# Fitting a nanobody to a DUF4288 protein

A methionine on a β-strand, with aromatic and acidic side chains for company, marks the site this nanobody is modelled against. The target is a DUF4288 domain-containing protein from Oceanospirillales. All structures and binding changes here come from computation, and none is measured at the bench.

Target sequence: MSEWKVYAVKTLYRTKTSGVAHSQAEGYSDEFDMVEERIVTIKARSFDEATKRAEREAEEYASDSFINPFGQQVSWYFTGESVAFEPFDSVPANIEVFSNTYLIPRTMSDEQLGDNVLGVAHENEQNLRLNFLNSELAGFR

Starting nanobody: QVQLQESGGGLVQPGGSLRLSCAASGSSYGIFEGGWYRQPPGKQREWVATIIGDILIYYADSVKGRFAISRDNAKNTVYLQMNDLKPEDTAVYYCNALIKRKESWGQGTQVTVSS

Structure prediction before any mutation:
Amino acid sequence: MSEWKVYAVKTLYRTKTSGVAHSQAEGYSDEFDMVEERIVTIKARSFDEATKRAEREAEEYASDSFINPFGQQVSWYFTGESVAFEPFDSVPANIEVFSNTYLIPRTMSDEQLGDNVLGVAHENEQNLRLNFLNSELAGFR
Amino acid sequence: QVQLQESGGGLVQPGGSLRLSCAASGSSYGIFEGGWYRQPPGKQREWVATIIGDILIYYADSVKGRFAISRDNAKNTVYLQMNDLKPEDTAVYYCNALIKRKESWGQGTQVTVSS
Repeated sequence: MSEWKVYAVKTLYRTKTSGVAHSQAEGYSDEFDMVEERIVTIKARSFDEATKRAEREAEEYASDSFINPFGQQVSWYFTGESVAFEPFDSVPANIEVFSNTYLIPRTMSDEQLGDNVLGVAHENEQNLRLNFLNSELAGFR
Repeated sequence: QVQLQESGGGLVQPGGSLRLSCAASGSSYGIFEGGWYRQPPGKQREWVATIIGDILIYYADSVKGRFAISRDNAKNTVYLQMNDLKPEDTAVYYCNALIKRKESWGQGTQVTVSS
């Protein structure tokens, strides 16, 4: 397959907190991290090419950081968790079509996060693509 | 570009109340983390309160029990209800917000507590 198509790639991002919390941080909870789920569209000749391009973009996208109220640095990183699928309908290439941010327990590994968010353990890309597409497109409404 | 607009500041007597509002505009994404800071005259900016999602709420010890942070997701707005105000609460109050991983700051609103 060398035909150009538009793929959608979901990428997962997470925060890492570093530094010692200030003493004025009574009541601070270190039980949670922040996560962003993001879907971008990529014009590519295969799922593999779309995934590679989206993951390169994800590393650049994940460059933000800030200082929280407790004096700790909070940095975003790309978890390496991604899934590509082919949209049902025609969509423009090279745009962001979805983003959602929420909290997770800090004890959840990046692999567990990927499994939970996708709703399917890794089996093969075809099965994952079909399940993921139905779930994610329904959520855009 | 995201813009944060504070309102609700003013002059109040000790023991009084004020409600500050911080409305976000210029983005289709909502406030995920909202917070209030204040800068008293001649002092460094200090943290006051933070709300993350609808789950985590934190206060500085100096305001705990007197101030309440909340948010209205439909209005993309964060609030600070300030009760039992004291002269030491006099400051410029700044809102900050995390929207789609980007931190933004408002321009500040003056709160003066004077007898």

Numbering is sequential along each chain, with no antibody scheme applied. At the start, binder Phe32 and Leu98 lie against that methionine, target Met34, while CDR3 sets Lys100, Arg101 and Lys102 among the target's carboxylates. Each mutant is made from the template, meaning the best design so far.

## 1. Tyr59Glu and Arg101Ile

Binder Tyr59, in CDR2, only grazes target Glu26. Arg101, in CDR3, rests on target Glu36, Tyr61 and Trp76, with salt bridges to Glu36 and Asp64 and hydrogen bonds to Tyr61. With both mutations in place, the binder is predicted to outbind the starting design, and it becomes the template.

Glu59 has no lasting contact, while Ile101 sits against the arginine's former partners without the polar bonds. Binder Lys100 gains packing with target Glu36 and binder Glu103 with target Phe66, though Lys100 loses its hydrogen bond to target Tyr61 and binder Ile55 leaves target Leu103. A compact hydrophobe may suit the aromatic patch, but the two mutations cannot be separated.

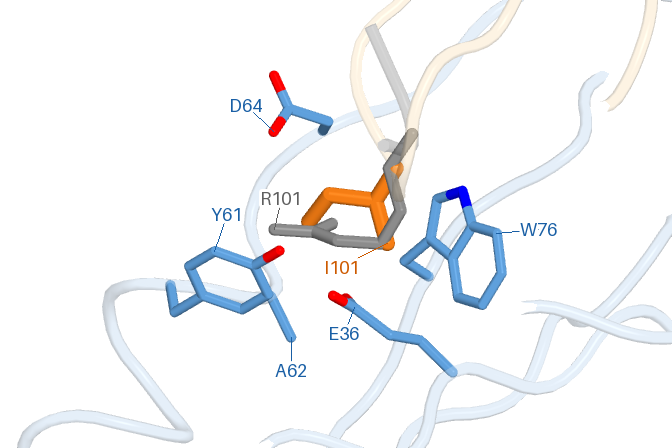
Arg101Ile, with the old side chain gray, the new one orange, and target Glu36, Tyr61, Asp64 and Trp76 blue. These views use one predicted model apiece and draw its polar contacts as dashes; some don't hold up in repeat predictions, and the text doesn't count them.

## 2. Asp54Val and Tyr58Thr

In CDR2, Asp54 has no regular partner, whereas Tyr58 lies across target Gly27, Tyr28 and Phe70. With this pair, predicted binding weakens, so the template stays. Val54 also goes unpartnered, and Thr58 reaches only Gly27. Threonine is probably too small to cover the loop as the ring does.

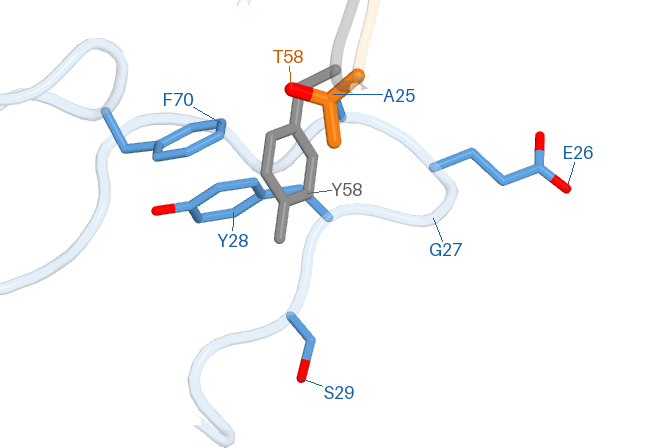
Tyr58Thr beside target Gly27, Tyr28, Ser29 and Phe70.

## 3. Ile52Pro

Ile52, in CDR2, leans on target Leu103. Proline here is computed to be a probable impairment. It only brushes the leucine, presumably because its ring lacks the reach of isoleucine, and it may also constrain the backbone.

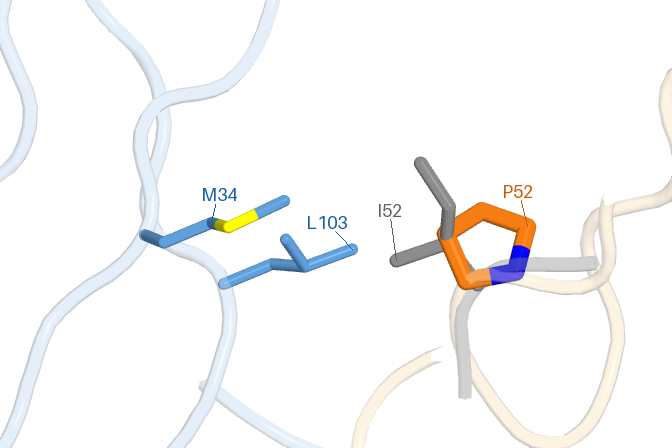
Ile52Pro near target Met34 and Leu103.

## 4. Ile52Tyr

The same isoleucine against target Leu103 now becomes an aromatic. With Ile52Tyr in place, the binder is expected to underperform the template. The tyrosine skims target Met34, Pro69 and Leu103, and binder Lys102 loses its salt bridge to target Asp64. Taken with the proline, this suggests that fit against Leu103 matters more than bulk.

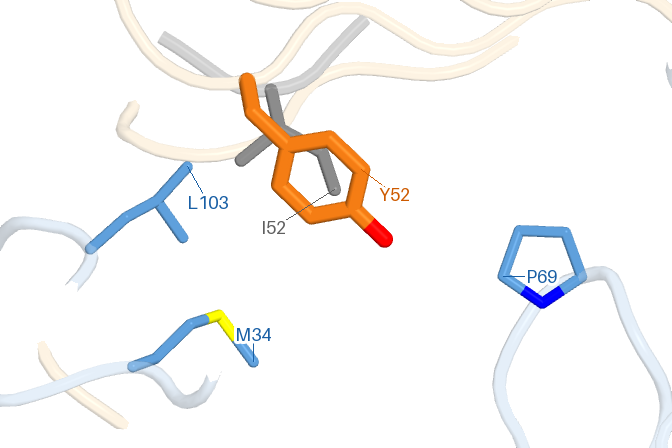
Ile52Tyr with target Met34, Pro69 and Leu103.

## 5. Phe32Tyr and Lys102Leu

Binder Phe32, in CDR1, nestles among target Met34, Thr101, Tyr102 and Leu103, and Lys102 in CDR3 pairs with target Asp64. With both mutated, modelled binding weakens sharply. The nanobody cannot be placed reliably, so there are no new contacts to read. Burying a hydroxyl and removing a salt bridge are both plausible costs.

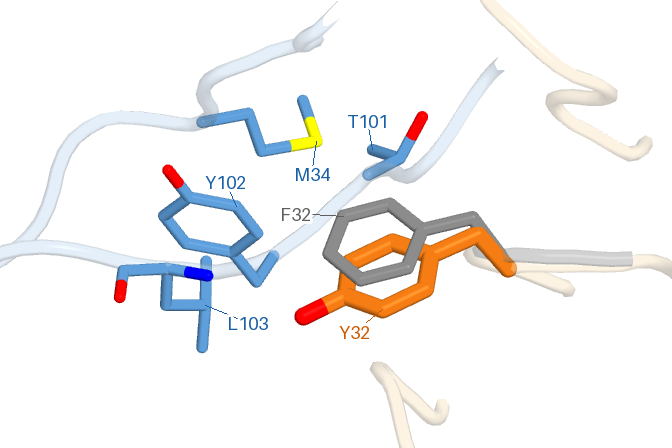
Phe32Tyr with target Met34, Thr101, Tyr102 and Leu103.

## 6. Tyr29Met and Asp54Phe

Tyr29, in CDR1, hydrogen-bonds to target Glu96 and rests on Ser99, while binder Asp54 holds nothing steadily. The prediction for this mutant is a large impairment. Met29 keeps the Ser99 contact but has no donor for Glu96, and Phe54 finds no partner. The missing hydrogen bond likely contributes.

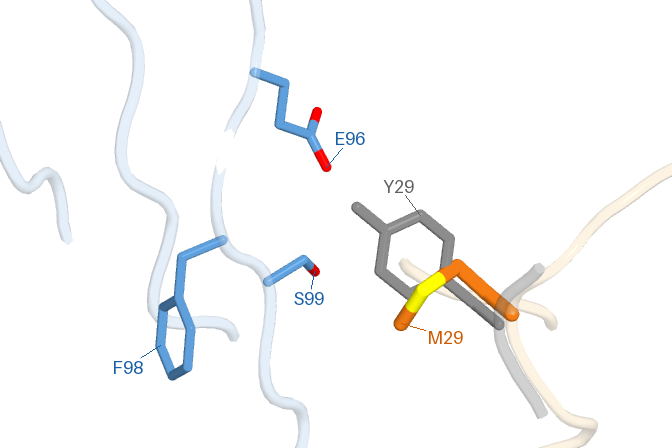
Tyr29Met beside target Glu96, Phe98 and Ser99.

## 7. Tyr29Phe and Asp54Arg

Here binder Tyr29 gives up just the hydroxyl that meets target Glu96, and the unengaged Asp54 reverses charge. The binder is predicted to fall short of the template. Phe29 still touches target Ser99, and Arg54 stays free. The ring alone seems insufficient, although the change at position 54 could share the blame.

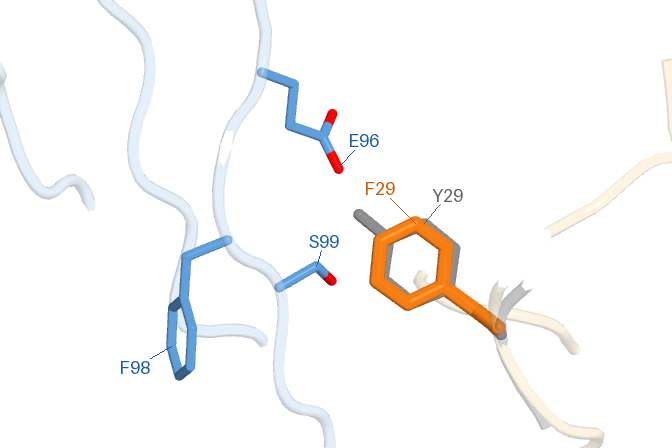
Tyr29Phe beside target Glu96, Phe98 and Ser99.

## 8. Leu98Phe

Leu98, in CDR3, spans target Met34 and Phe66. With Leu98Phe, computed binding holds roughly steady, and the template keeps its leucine. The ring retains only Phe66. Binder Lys100 and Lys102 lose their salt bridges to target Glu36 and Asp64, and binder Glu103 leaves Phe66. Aromatic packing might compensate, but the contacts do not explain the tie.

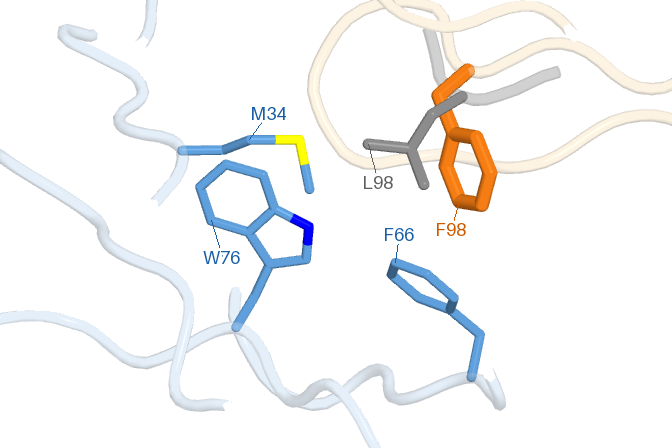
Leu98Phe among target Met34, Phe66 and Trp76.

## 9. Glu59Val

Glu59, in CDR2, makes no persistent contact. Glu59Val is modelled as a probable wash and is not kept. Valine is equally unengaged. Binder Lys102 gains packing with target Asp64, while binder Trp47 and Tyr58 part from target Phe70 and Tyr28, respectively. The charge at position 59 seems to matter little.

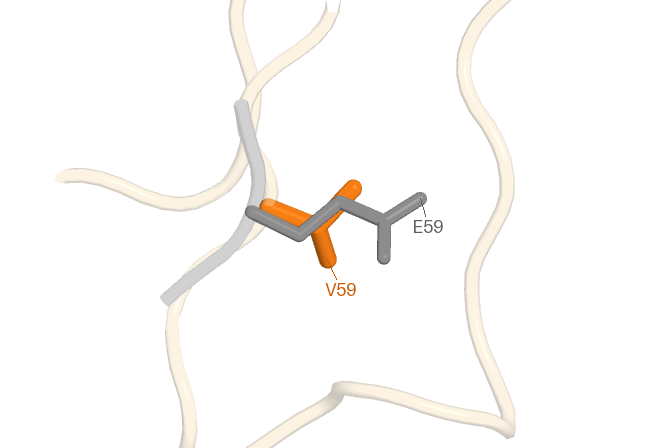
Glu59Val, with no target residue near enough to draw.

## 10. Tyr58Leu and Lys100Asn

Binder Tyr58 covers target Gly27, Tyr28 and Phe70. Lys100, in CDR3, forms salt bridges to target Glu36 and Glu96 and touches Ser99, close to the like charge of Arg38. With both mutations in place, the binder is predicted to underperform the template badly.

Leu58 misses Tyr28, and binder Leu56 slips off target Leu103. Asn100 touches Glu36 and hydrogen-bonds to Ser99, and binder Ile101 gains a backbone hydrogen bond to Glu36. These neutral bonds probably cannot replace the salt bridges, though losing the ring at 58 may also count.

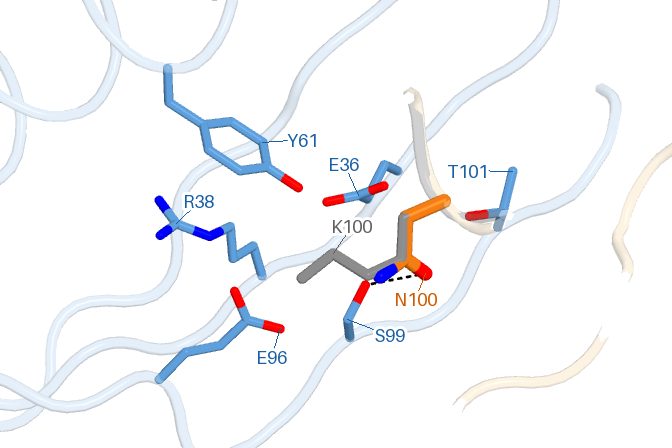
Lys100Asn with target Glu36, Arg38, Glu96 and Ser99.

## 11. Phe32Tyr and Ile52Val

Binder Phe32 and Ile52 share target Leu103, and the ring also meets Met34, Thr101 and Tyr102. With these two mutations, expected binding drops steeply. Tyr32 keeps the other partners, but neither new residue holds Leu103. Binder Trp47 leaves target Phe70, and target Glu36 loses its salt bridge to Lys100 and its packing with Ile101. Small changes in this cluster apparently unsettle the wider interface.

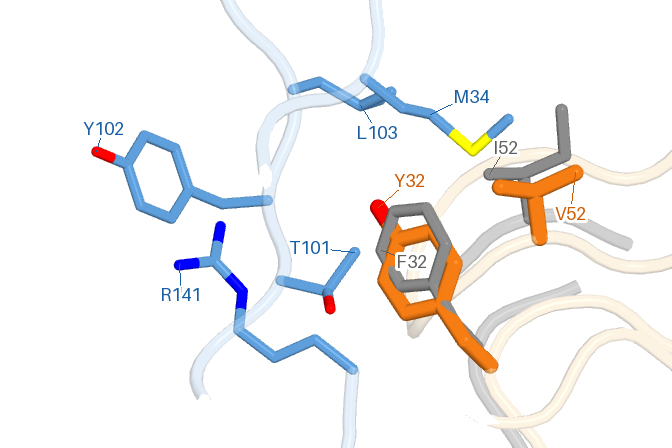
Phe32Tyr and Ile52Val with target Met34, Thr101, Tyr102 and Leu103.

## 12. Leu98Tyr

Binder Leu98, against target Met34 and Phe66, becomes tyrosine. The computed verdict is a probable impairment. Like phenylalanine, it keeps only Phe66, displaces binder Glu103 from that ring and costs the Lys100 salt bridge to target Glu36. This time binder Ile101 also leaves Glu36. Since phenylalanine is tolerated, the hydroxyl is the likely liability.

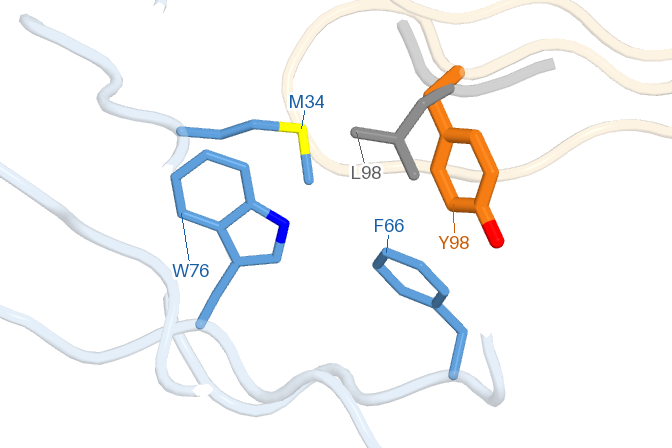
Leu98Tyr among target Met34, Phe66 and Trp76.

## 13. Tyr29Trp and Thr50Ser

Binder Tyr29 engages target Glu96 and Ser99, and Thr50 in CDR2 just reaches target Pro69. With both replaced, the binder is predicted to trail the template. Trp29 lies on target Phe98 and Ser99 without bonding to Glu96, while Ser50 remains marginal. Extra surface seems a poor substitute for that hydrogen bond.

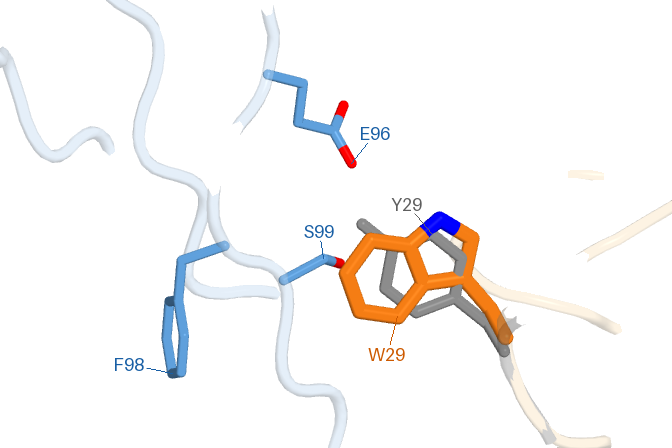
Tyr29Trp beside target Glu96, Phe98 and Ser99.

## 14. Phe32Tyr and Ile101Trp

Binder Phe32 occupies the patch around target Met34 and Leu103, and Ile101 touches target Glu36, Tyr61, Asp64 and Trp76. With both enlarged, predicted binding weakens greatly, and no trustworthy pose emerges to show why. Every mutant carrying Phe32Tyr fares very poorly, which casts suspicion on its hydroxyl, but each has a second mutation.

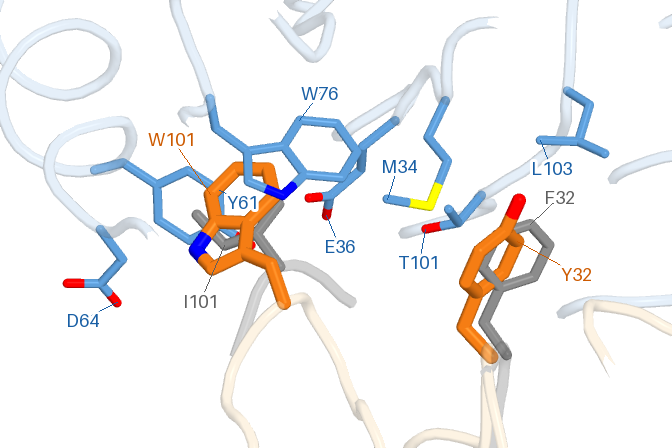
Ile101Trp and Phe32Tyr with target Met34, Glu36, Tyr61, Trp76 and Leu103.

## 15. Glu33Met

Glu33, in CDR1, hovers at the edge of target Met34, Phe66 and Pro69. Glu33Met is modelled as a probable improvement and joins the template. The methionine settles against Phe66. The gain plausibly comes from replacing a carboxylate, which is costly to desolvate, with a flexible nonpolar chain beside a greasy surface.

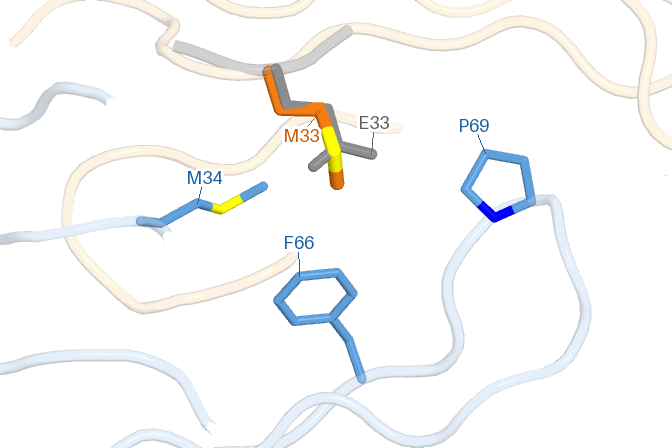
Glu33Met with target Met34, Phe66 and Pro69.

## 16. Ile55Val

Ile55, in CDR2, has no stable target contact in the template. With Ile55Val in place, the binder is expected to roughly match the template, and isoleucine stays. Valine makes no stable contact either, so the lost carbon probably contributes little.

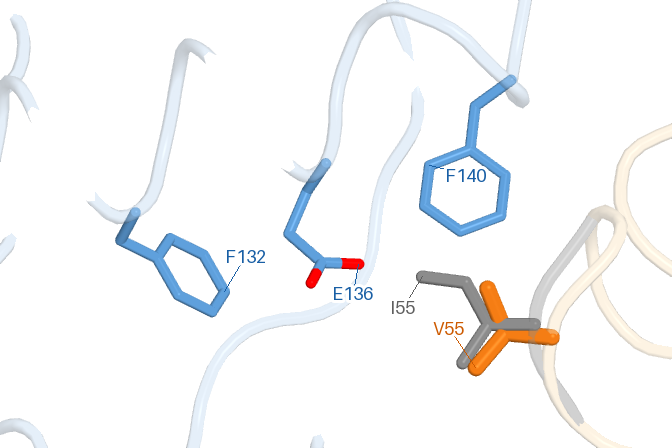
Ile55Val with target Phe132, Glu136 and Phe140.

## 17. Glu103Phe

Binder Glu103, in CDR3, lies against target Phe66. With Glu103Phe, predicted binding improves, and the mutation is kept. Phe103 meets the same ring, likely as a better partner than an acid. The interface also shifts: binder Met33 gains target Met34, and framework Trp47 gains target Gly27 and Tyr28. Meanwhile binder Tyr58 releases Gly27 and Phe70, and Thr50 leaves target Pro69.

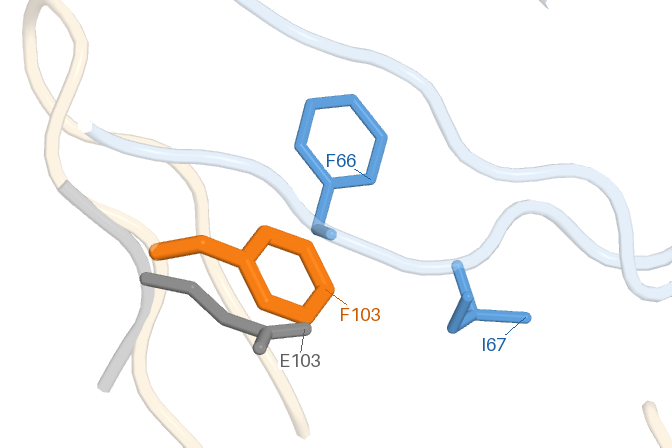
Glu103Phe beside target Phe66 and Ile67.

## What this target wants

The best design carries Glu33Met, Tyr59Glu, Arg101Ile and Glu103Phe. It is predicted to bind far better than the start, with a confidently modelled interface.

Final nanobody: QVQLQESGGGLVQPGGSLRLSCAASGSSYGIFMGGWYRQPPGKQREWVATIIGDILIYEADSVKGRFAISRDNAKNTVYLQMNDLKPEDTAVYYCNALIKIKFSWGQGTQVTVSS

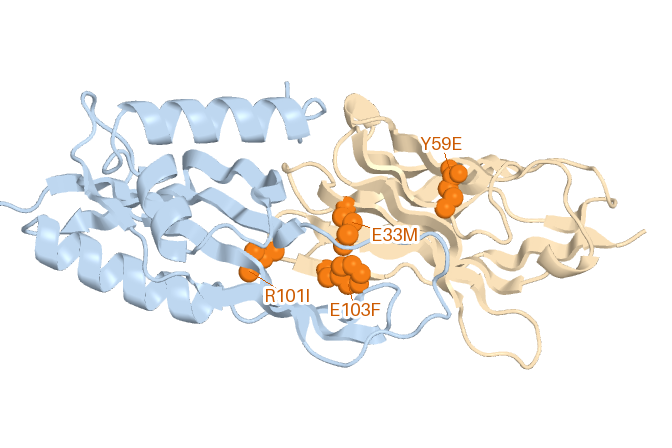
The final complex, with the target pale blue, the binder pale orange and side chains that differ from the start as orange spheres.

The predictions favor nonpolar cover for target Met34 and Phe66. The cleanest evidence is the gain from methionine at binder position 33 and phenylalanine at 103, each replacing a glutamate. Leucine or phenylalanine serves at 98. Against target Leu103 they favor isoleucine at 52 and, judging from paired mutations, phenylalanine at 32.

Around that core, also on paired evidence, they favor binder Tyr29 bonding to target Glu96, Lys100 between target Glu36 and Glu96, and Lys102 beside target Asp64. Binder Tyr58 suits the loop around target Tyr28, and Ile101 suits target Tyr61 and Trp76. Positions 55 and 59 both accept valine.

They disfavor tyrosine at binder positions 52 and 98 and probably 32, proline at 52, acids facing target Phe66, and mutants that deprive target Glu96 of its polar partners.